User: The target is a bacterial Pleckstrin homology domain-containing protein from Aurantimicrobium.

Target sequence: MPVVTLTNSTLHVEMSFWERVGSLSSNISIPLTSVVHATDDPTFIRHGLGFRVGGTGMPGFIAEGHFRKNGNRIFANWRRGEQVIVIELQGQKWDKLAIGCTDAKALATEINTAIAGLANN

Starting antibody Fv, numbered sequentially along each chain: VH: QVQLVQSGAEVKKPGASVKVSCKASGYTFTDSAINWVRQAPGQGLEWMGWIDNDSGYTNYAQKVQGRVTMTADTSTSTAYMDLRSLRSDDTAVYYCARLGEGEDDGDSLIIDVWGQGTTVTVSS VL: DIVMTQTPLSLSVTPGQPASISCKSSQSLEEINPSTGLYWYLQKPGQPPQLLIYEVSNRFSGVPDRFSGSGSGTDFTLKISRVEAEDVGIYYCMQFADLPLTFGQGTKVEIK

Folding the sequences together gives this model.
């Protein structure tokens, strides 16, 4: 399962070797200033991804790769049984990240709190 | 000290099968995939597929789908490529190559270590 | 499948002079996969391929700084600032944006 972490001013998506192989991707690092918001959206895998342009997909089981919907570039790394966090970005190679996690609500709160902290600077 | 050592040259008749071995050393075998790439005489490189050494899952190039089986024996750290129903146009040098990680910040996927190659000649 | 087309197919270079090899993909690699890109290999006579450049511009460990990669979209270039005798062989570009992995047809580099 991917690991989403925050360091000082950077959001990281760290993936195992096999998660990188399945999504044909390196680890992802995003400056927090480029993060618009995060949500726990349990329907996003079914309704939000659009069509797959690369990586691995088995509808209902695996979404690992590169997706396009309405001109948006979407990176997904999720497997059945995981919750999903949706992270909206600006000015990056990806417009959205859909990442499997254990507690999407807690993670969304952590990310949105960190973004709010930047605004107070 | 990461090394891939392949089995020796083989001469086969059309319709036969060949099984090439690739023994890994100097790293944790189950932390990687093994690619198989072939090169016909005087020609370029052709990817045949890869195997996940841990799970045994494979991805085969369409051109060899149905004729190839890739396996891994974790107890001996050895990958195998079995090509069946050989034809004269299967004459090539067959390489195994490790899917590894770059030293960049993103841990990029790279194919970094190659075996010495195994010549397979298919002739009547 | 993504087709990779190299030009030229052959180069004959005076030692110490620069060399440049072009690789074009049939589809934009960064549109398919913004994270994964274009790779360069050298196959010296009688040897397996060896990695030179990964993800367009990163030199692999131990590769001399006279080798550099650049490009984006469909157009990629390998440059050798000063060709040496040990640089002789066949250069291949490879894409890893999508499966199957595909190689260019190769560029043979020789010393004049």

All structures and outcomes here come from computation, and no affinity has been measured.

What does L:S35→D do?

Reply: It is expected to enhance affinity. (H: and L: mark the antibody's heavy and light chains; unprefixed residues are the target's.) The starting antibody has no reliable docked position. With aspartate in CDR-L1, it settles into one, and L:D35 hydrogen-bonds to the side chain and backbone of S26 and forms a salt bridge with K93. The carboxylate plausibly anchors it against these polar loops. This becomes the working design.

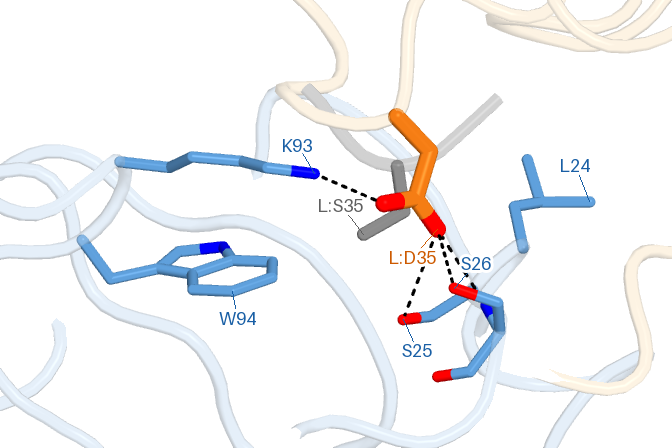
L:S35→D near S25, S26 and K93, with the old side chain gray, the new one orange and target residues blue. Dashes in these pictures mark polar contacts in a single prediction; the text counts only contacts that most of the models share.

User: How do H:A33→Y and H:E101→N fare together?

Reply: They come out far behind in the prediction, with no trustworthy pose, and both are dropped. In the working design, H:A33 of CDR-H1 rests against W18, while H:E101 of CDR-H3 touches F17 and forms a salt bridge with R20. Tyrosine may crowd this helix, and asparagine gives up the charge, but the pair cannot separate those effects.

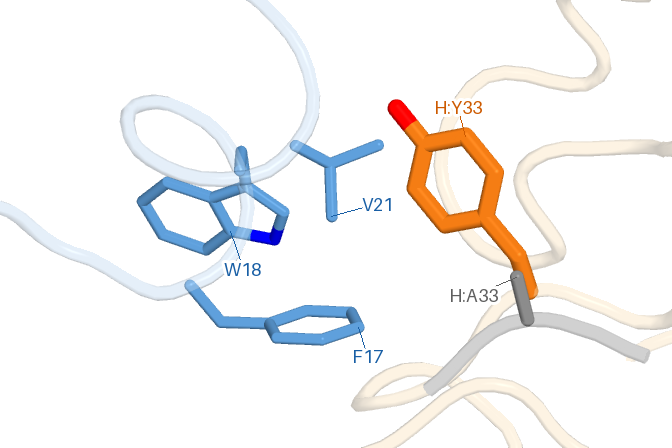
H:A33→Y beside F17, W18 and V21.

User: What about H:T30→S, H:D107→E and H:L109→Y?

Reply: This variant is expected to reduce affinity sharply and is set aside. H:T30 only grazes W18, but the two CDR-H3 residues are well engaged. H:D107 hydrogen-bonds to N27 and, through its backbone, to R20, and H:L109 nestles against F17, R20 and V21. Larger side chains may not fit there, though the variant docks too uncertainly to show it.

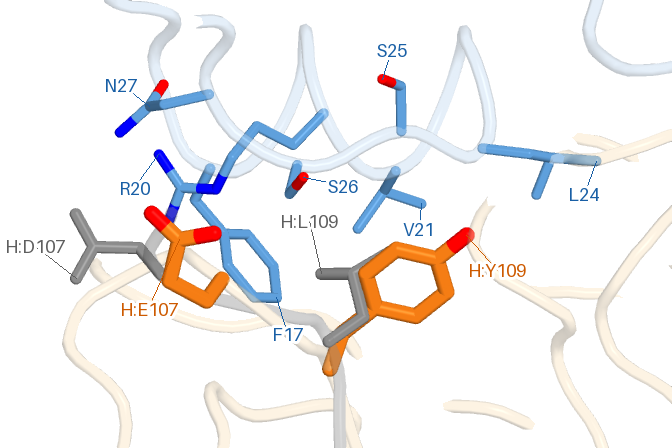
H:L109→Y and H:D107→E among F17, R20, V21 and N27.

User: And H:D107→I alone?

Reply: Predicted affinity falls steeply, so the aspartate stays. No dependable pose remains. Isoleucine's side chain cannot hydrogen-bond to N27, and its branching may strain the loop where the backbone meets R20. Since nothing else changes, this position itself appears important.

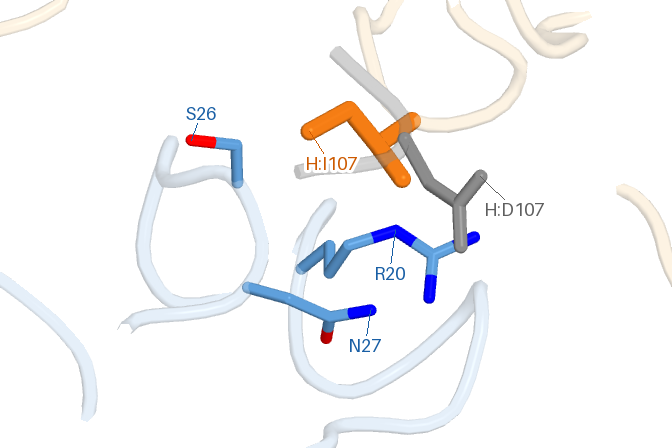
H:D107→I near R20, S26 and N27.

User: What happens with H:D54→M, L:N33→T and L:P34→Y?

Reply: The trio lands far behind in the prediction and is discarded, its placement on the target unresolved. H:D54 of CDR-H2 merely brushes W18. In CDR-L1, however, L:N33 hydrogen-bonds to H66 and the L24 backbone, and L:P34 lies against H66, K93 and W94. Disturbing these two neighbours is a plausible cause, though no mutation is isolated.

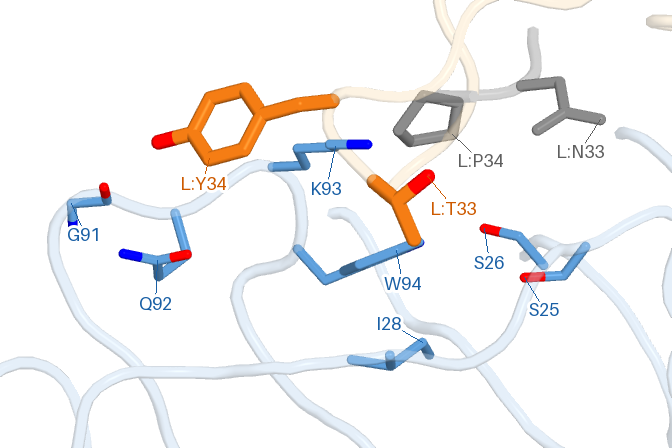
L:P34→Y and L:N33→T near S25, S26, K93 and W94, with the variant laid onto the earlier design's pose.

User: What does L:P34→K do by itself?

Reply: It is expected to reduce affinity, and proline is retained. The fit against H66, K93 and W94 gives way to an uncertain pose. Proline's compact ring probably both fills that spot and stiffens CDR-L1, whereas lysine is flexible and would bring positive charge near K93.

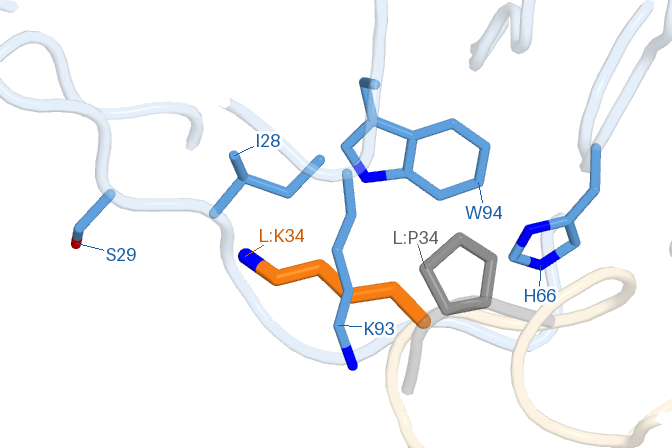
L:P34→K near H66, K93 and W94.

User: How about H:D52→N with H:E101→N?

Reply: This pair comes out ahead in the prediction and joins the working design. In CDR-H2, H:N52 leans on W18 as the aspartate did, and a neutral amide may sit more comfortably beside that ring. H:N101 trades the F17 contact and R20 salt bridge for a hydrogen bond to R20.

Nearby, H:D107 gains contact with R20 and S26 and a bond to the N27 backbone, while H:L99 leaves F17 and H:G106 loses its backbone bond to N27. Neither mutation can take sole credit, but tolerance of H:N101 here points to H:A33→Y as the likelier culprit earlier.

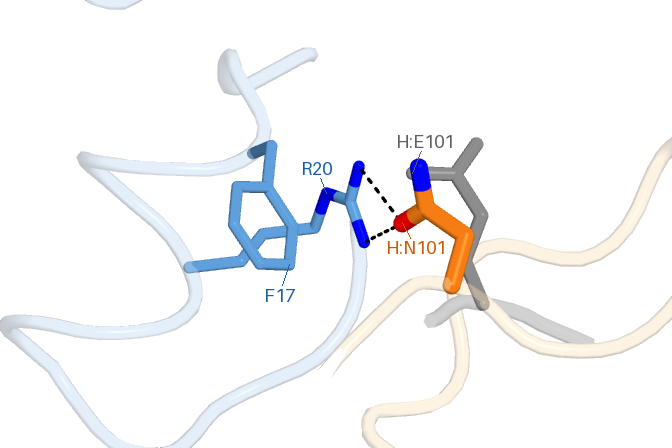
H:E101→N beside F17 and R20.

User: What comes of H:S32→N and L:D35→Y?

Reply: Predicted affinity is essentially unchanged, and the working design stays as it is. Either residue at H:32 only skims F17 and W18. L:D35, which now hydrogen-bonds to S25 and S26, gives way to a ring that lies across S25, S26 and W94 and bonds to the N27 backbone. The added packing may offset the lost bonds, suggesting that negative charge is not essential here.

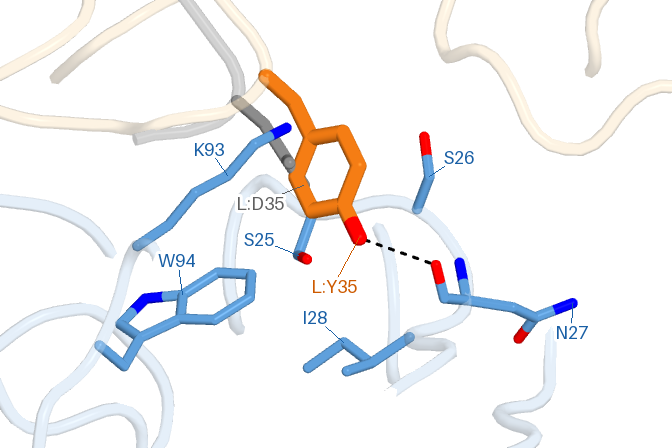
L:D35→Y among S25, S26, N27 and W94.

User: And L:F96→R with L:D98→Q?

Reply: Together these CDR-L3 mutations are expected to enhance affinity, and both are carried forward. L:R96 preserves phenylalanine's contact with L24 and adds a hydrogen bond to its backbone. L:Q98 bonds to the V53 backbone, where aspartate simply touched G54. Both new side chains can donate hydrogen bonds, which probably suits exposed backbone carbonyls. H:W50 and L:L99 also close in on L24, and L:I32 on V53.

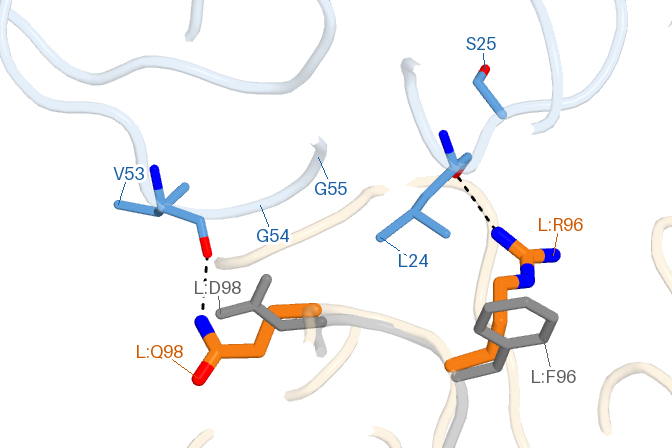
L:D98→Q and L:F96→R near L24, V53 and G54.

User: What is the effect of H:T30→Q, H:Y57→R and H:G106→D?

Reply: The prediction puts this variant ahead, so all three enter the working design. H:Y57 in CDR-H2 has no stable partner, whereas arginine hydrogen-bonds to T56 and forms a salt bridge with E64 on the target's strands. H:Q30 still only grazes W18, and H:106 makes no lasting contact as either residue. H:N101 also picks up F17. The arginine's reach and charge offer the likeliest explanation, although it is not tested alone.

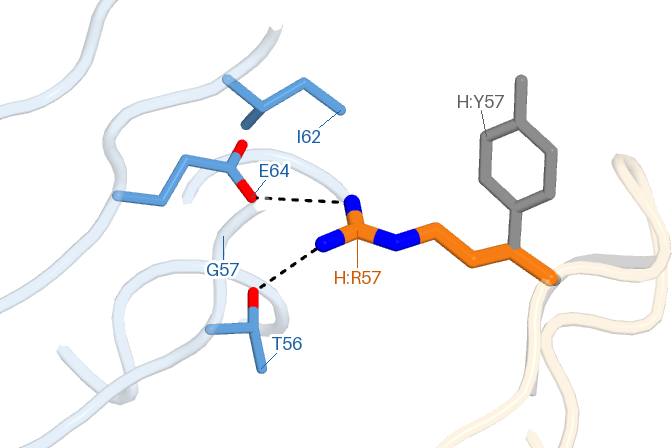
H:Y57→R near T56 and E64.

User: How do H:N59→S, L:E31→Q and L:N33→M do?

Reply: A large drop in affinity is predicted, and none is kept. L:M33 touches L24 and H66 but lacks asparagine's hydrogen bonds to them. L:Q31 retains only a faint contact with R68, to which the L:E31 backbone is bonded. H:S59 loses a marginal contact with T56, and L:D35 no longer rests on S25. The missing CDR-L1 hydrogen bonds probably matter most.

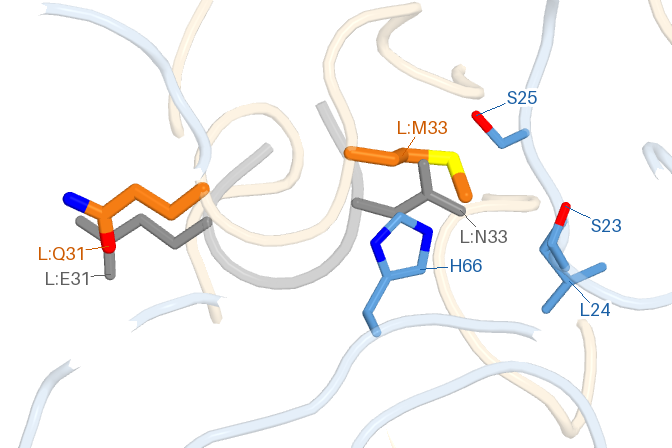
L:N33→M and L:E31→Q, with L24, S25 and H66 drawn.

User: What about H:N53→L, H:N101→S and L:D35→E?

Reply: They fall behind in the prediction and are not adopted. H:53 stays at the fringe of W18. H:S101 keeps the R20 bond but loses F17, while L:E35 preserves aspartate's contacts and adds a bond to S25. Elsewhere, H:A33 parts from W18, and H:W50 and L:L99 from L24. That lost hydrophobic packing may outweigh the extra bond, though which mutation causes it is unclear.

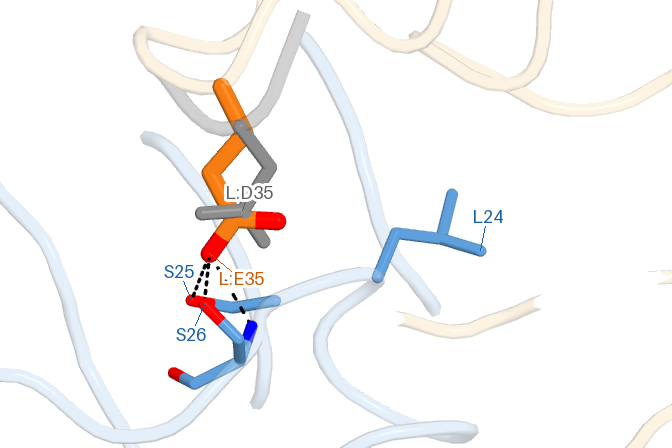
L:D35→E beside L24, S25 and S26.

User: What do H:G102→Y and H:D107→I give?

Reply: The pair is expected to reduce affinity, leaving the working design unchanged. H:Y102 gains a backbone bond to R20, where glycine has no steady partner, and H:L99 reaches F17. But H:I107 loses aspartate's whole network with R20, S26 and N27, and H:N101 loses its R20 bond. The gains seem too small to compensate.

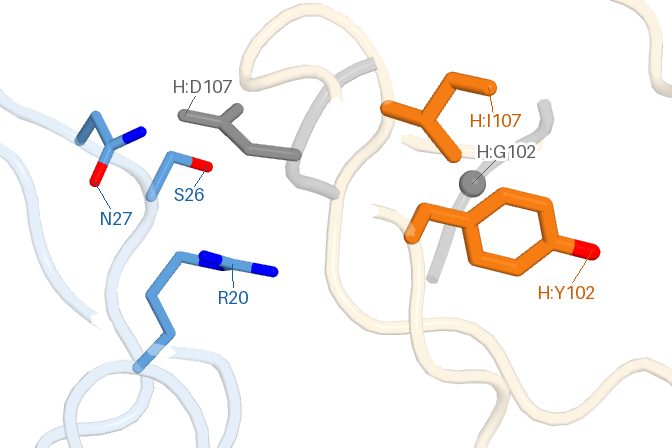
H:D107→I and H:G102→Y near R20, S26 and N27.

User: And H:L99→I with H:D107→I?

Reply: This combination comes out behind in the prediction and is dropped. H:I99 contacts F17 instead of leucine's V21, and H:N101 loses F17. Here H:I107 keeps the backbone bond to R20 and touches S26 and N27, yet both hydrogen bonds to N27 disappear. Those polar contacts are probably what isoleucine cannot replace.

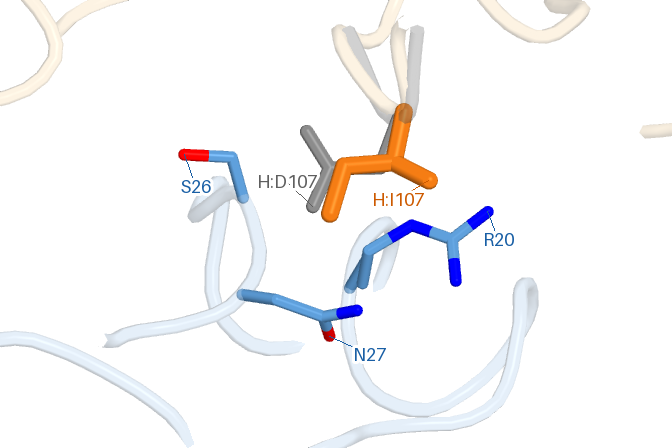
H:D107→I beside R20, S26 and N27.

User: What happens with H:Q30→T, L:N33→G and L:P34→G?

Reply: Affinity is predicted to decrease, so the working design stands. H:30 remains marginal to W18. L:G33 loses the bonds to L24 and H66 and just brushes I28 and S29, while L:G34 gives up K93 and W94. L:I32 shifts from V53 to I28, F75 and W94, L:E31 loses its R68 bond, and H:L109 leaves L24. Two glycines likely let CDR-L1 slip into a less favorable arrangement.

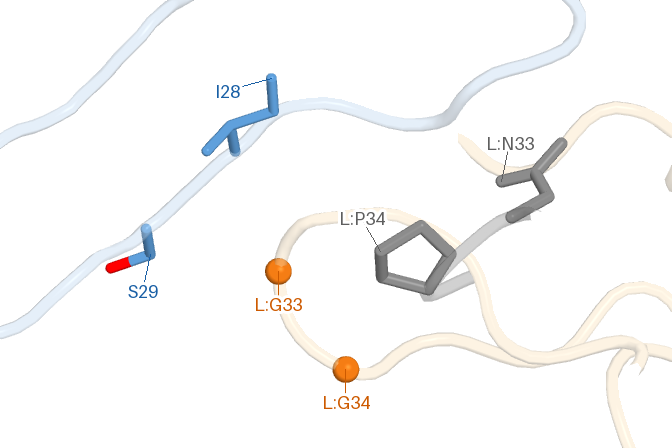
L:N33→G and L:P34→G near I28 and S29, with the old binder laid onto the new pose.

User: Which design is best overall?

Reply: It is the working design, carrying H:T30→Q, H:D52→N, H:Y57→R, H:E101→N, H:G106→D, L:S35→D, L:F96→R and L:D98→Q. It comes out far ahead of the start in the prediction, although its modelled interface is only moderately certain.

Final sequence: VH: QVQLVQSGAEVKKPGASVKVSCKASGYTFQDSAINWVRQAPGQGLEWMGWINNDSGRTNYAQKVQGRVTMTADTSTSTAYMDLRSLRSDDTAVYYCARLGNGEDDDDSLIIDVWGQGTTVTVSS VL: DIVMTQTPLSLSVTPGQPASISCKSSQSLEEINPDTGLYWYLQKPGQPPQLLIYEVSNRFSGVPDRFSGSGSGTDFTLKISRVEAEDVGIYYCMQRAQLPLTFGQGTKVEIK

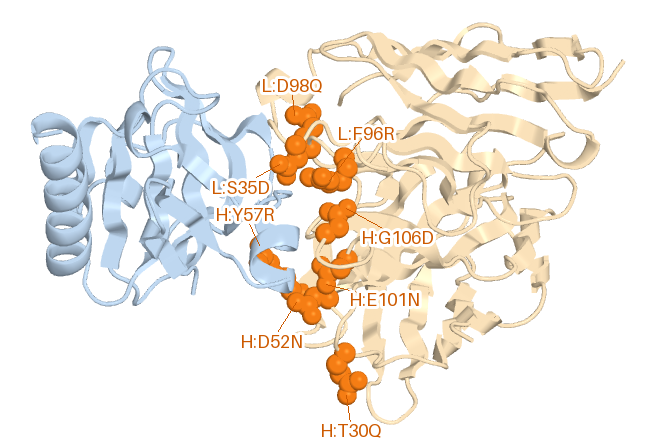
The whole final complex, with the target pale blue, the binder pale orange and side chains that differ from the start as orange spheres.

User: What does this target want from a binder?

Reply: The predictions favor close hydrophobic packing on F17, W18, V21 and L24, surrounded by well-placed hydrogen bonds. H:W50, H:L99, H:L109 and L:L99 supply nonpolar surface, with a small H:A33 and neutral H:N52 against W18.

Single mutations give the clearest support to aspartate at H:107 for N27, proline at L:34 against K93 and W94, and aspartate over serine at L:35 for the S25–S26 loop, where tyrosine also seems tolerated. Grouped mutations suggest asparagine at L:33 for L24 and H66, an amide at H:101 for R20, long hydrogen-bond donors at L:96 and L:98 for the L24 and V53 backbones, and a positive side chain at H:57 for E64.

The predictions disfavor isoleucine at H:107, lysine at L:34 and, less certainly, bulky rings at H:33 or H:109, a glycine-loosened CDR-L1 and the loss of the L:N33 amide.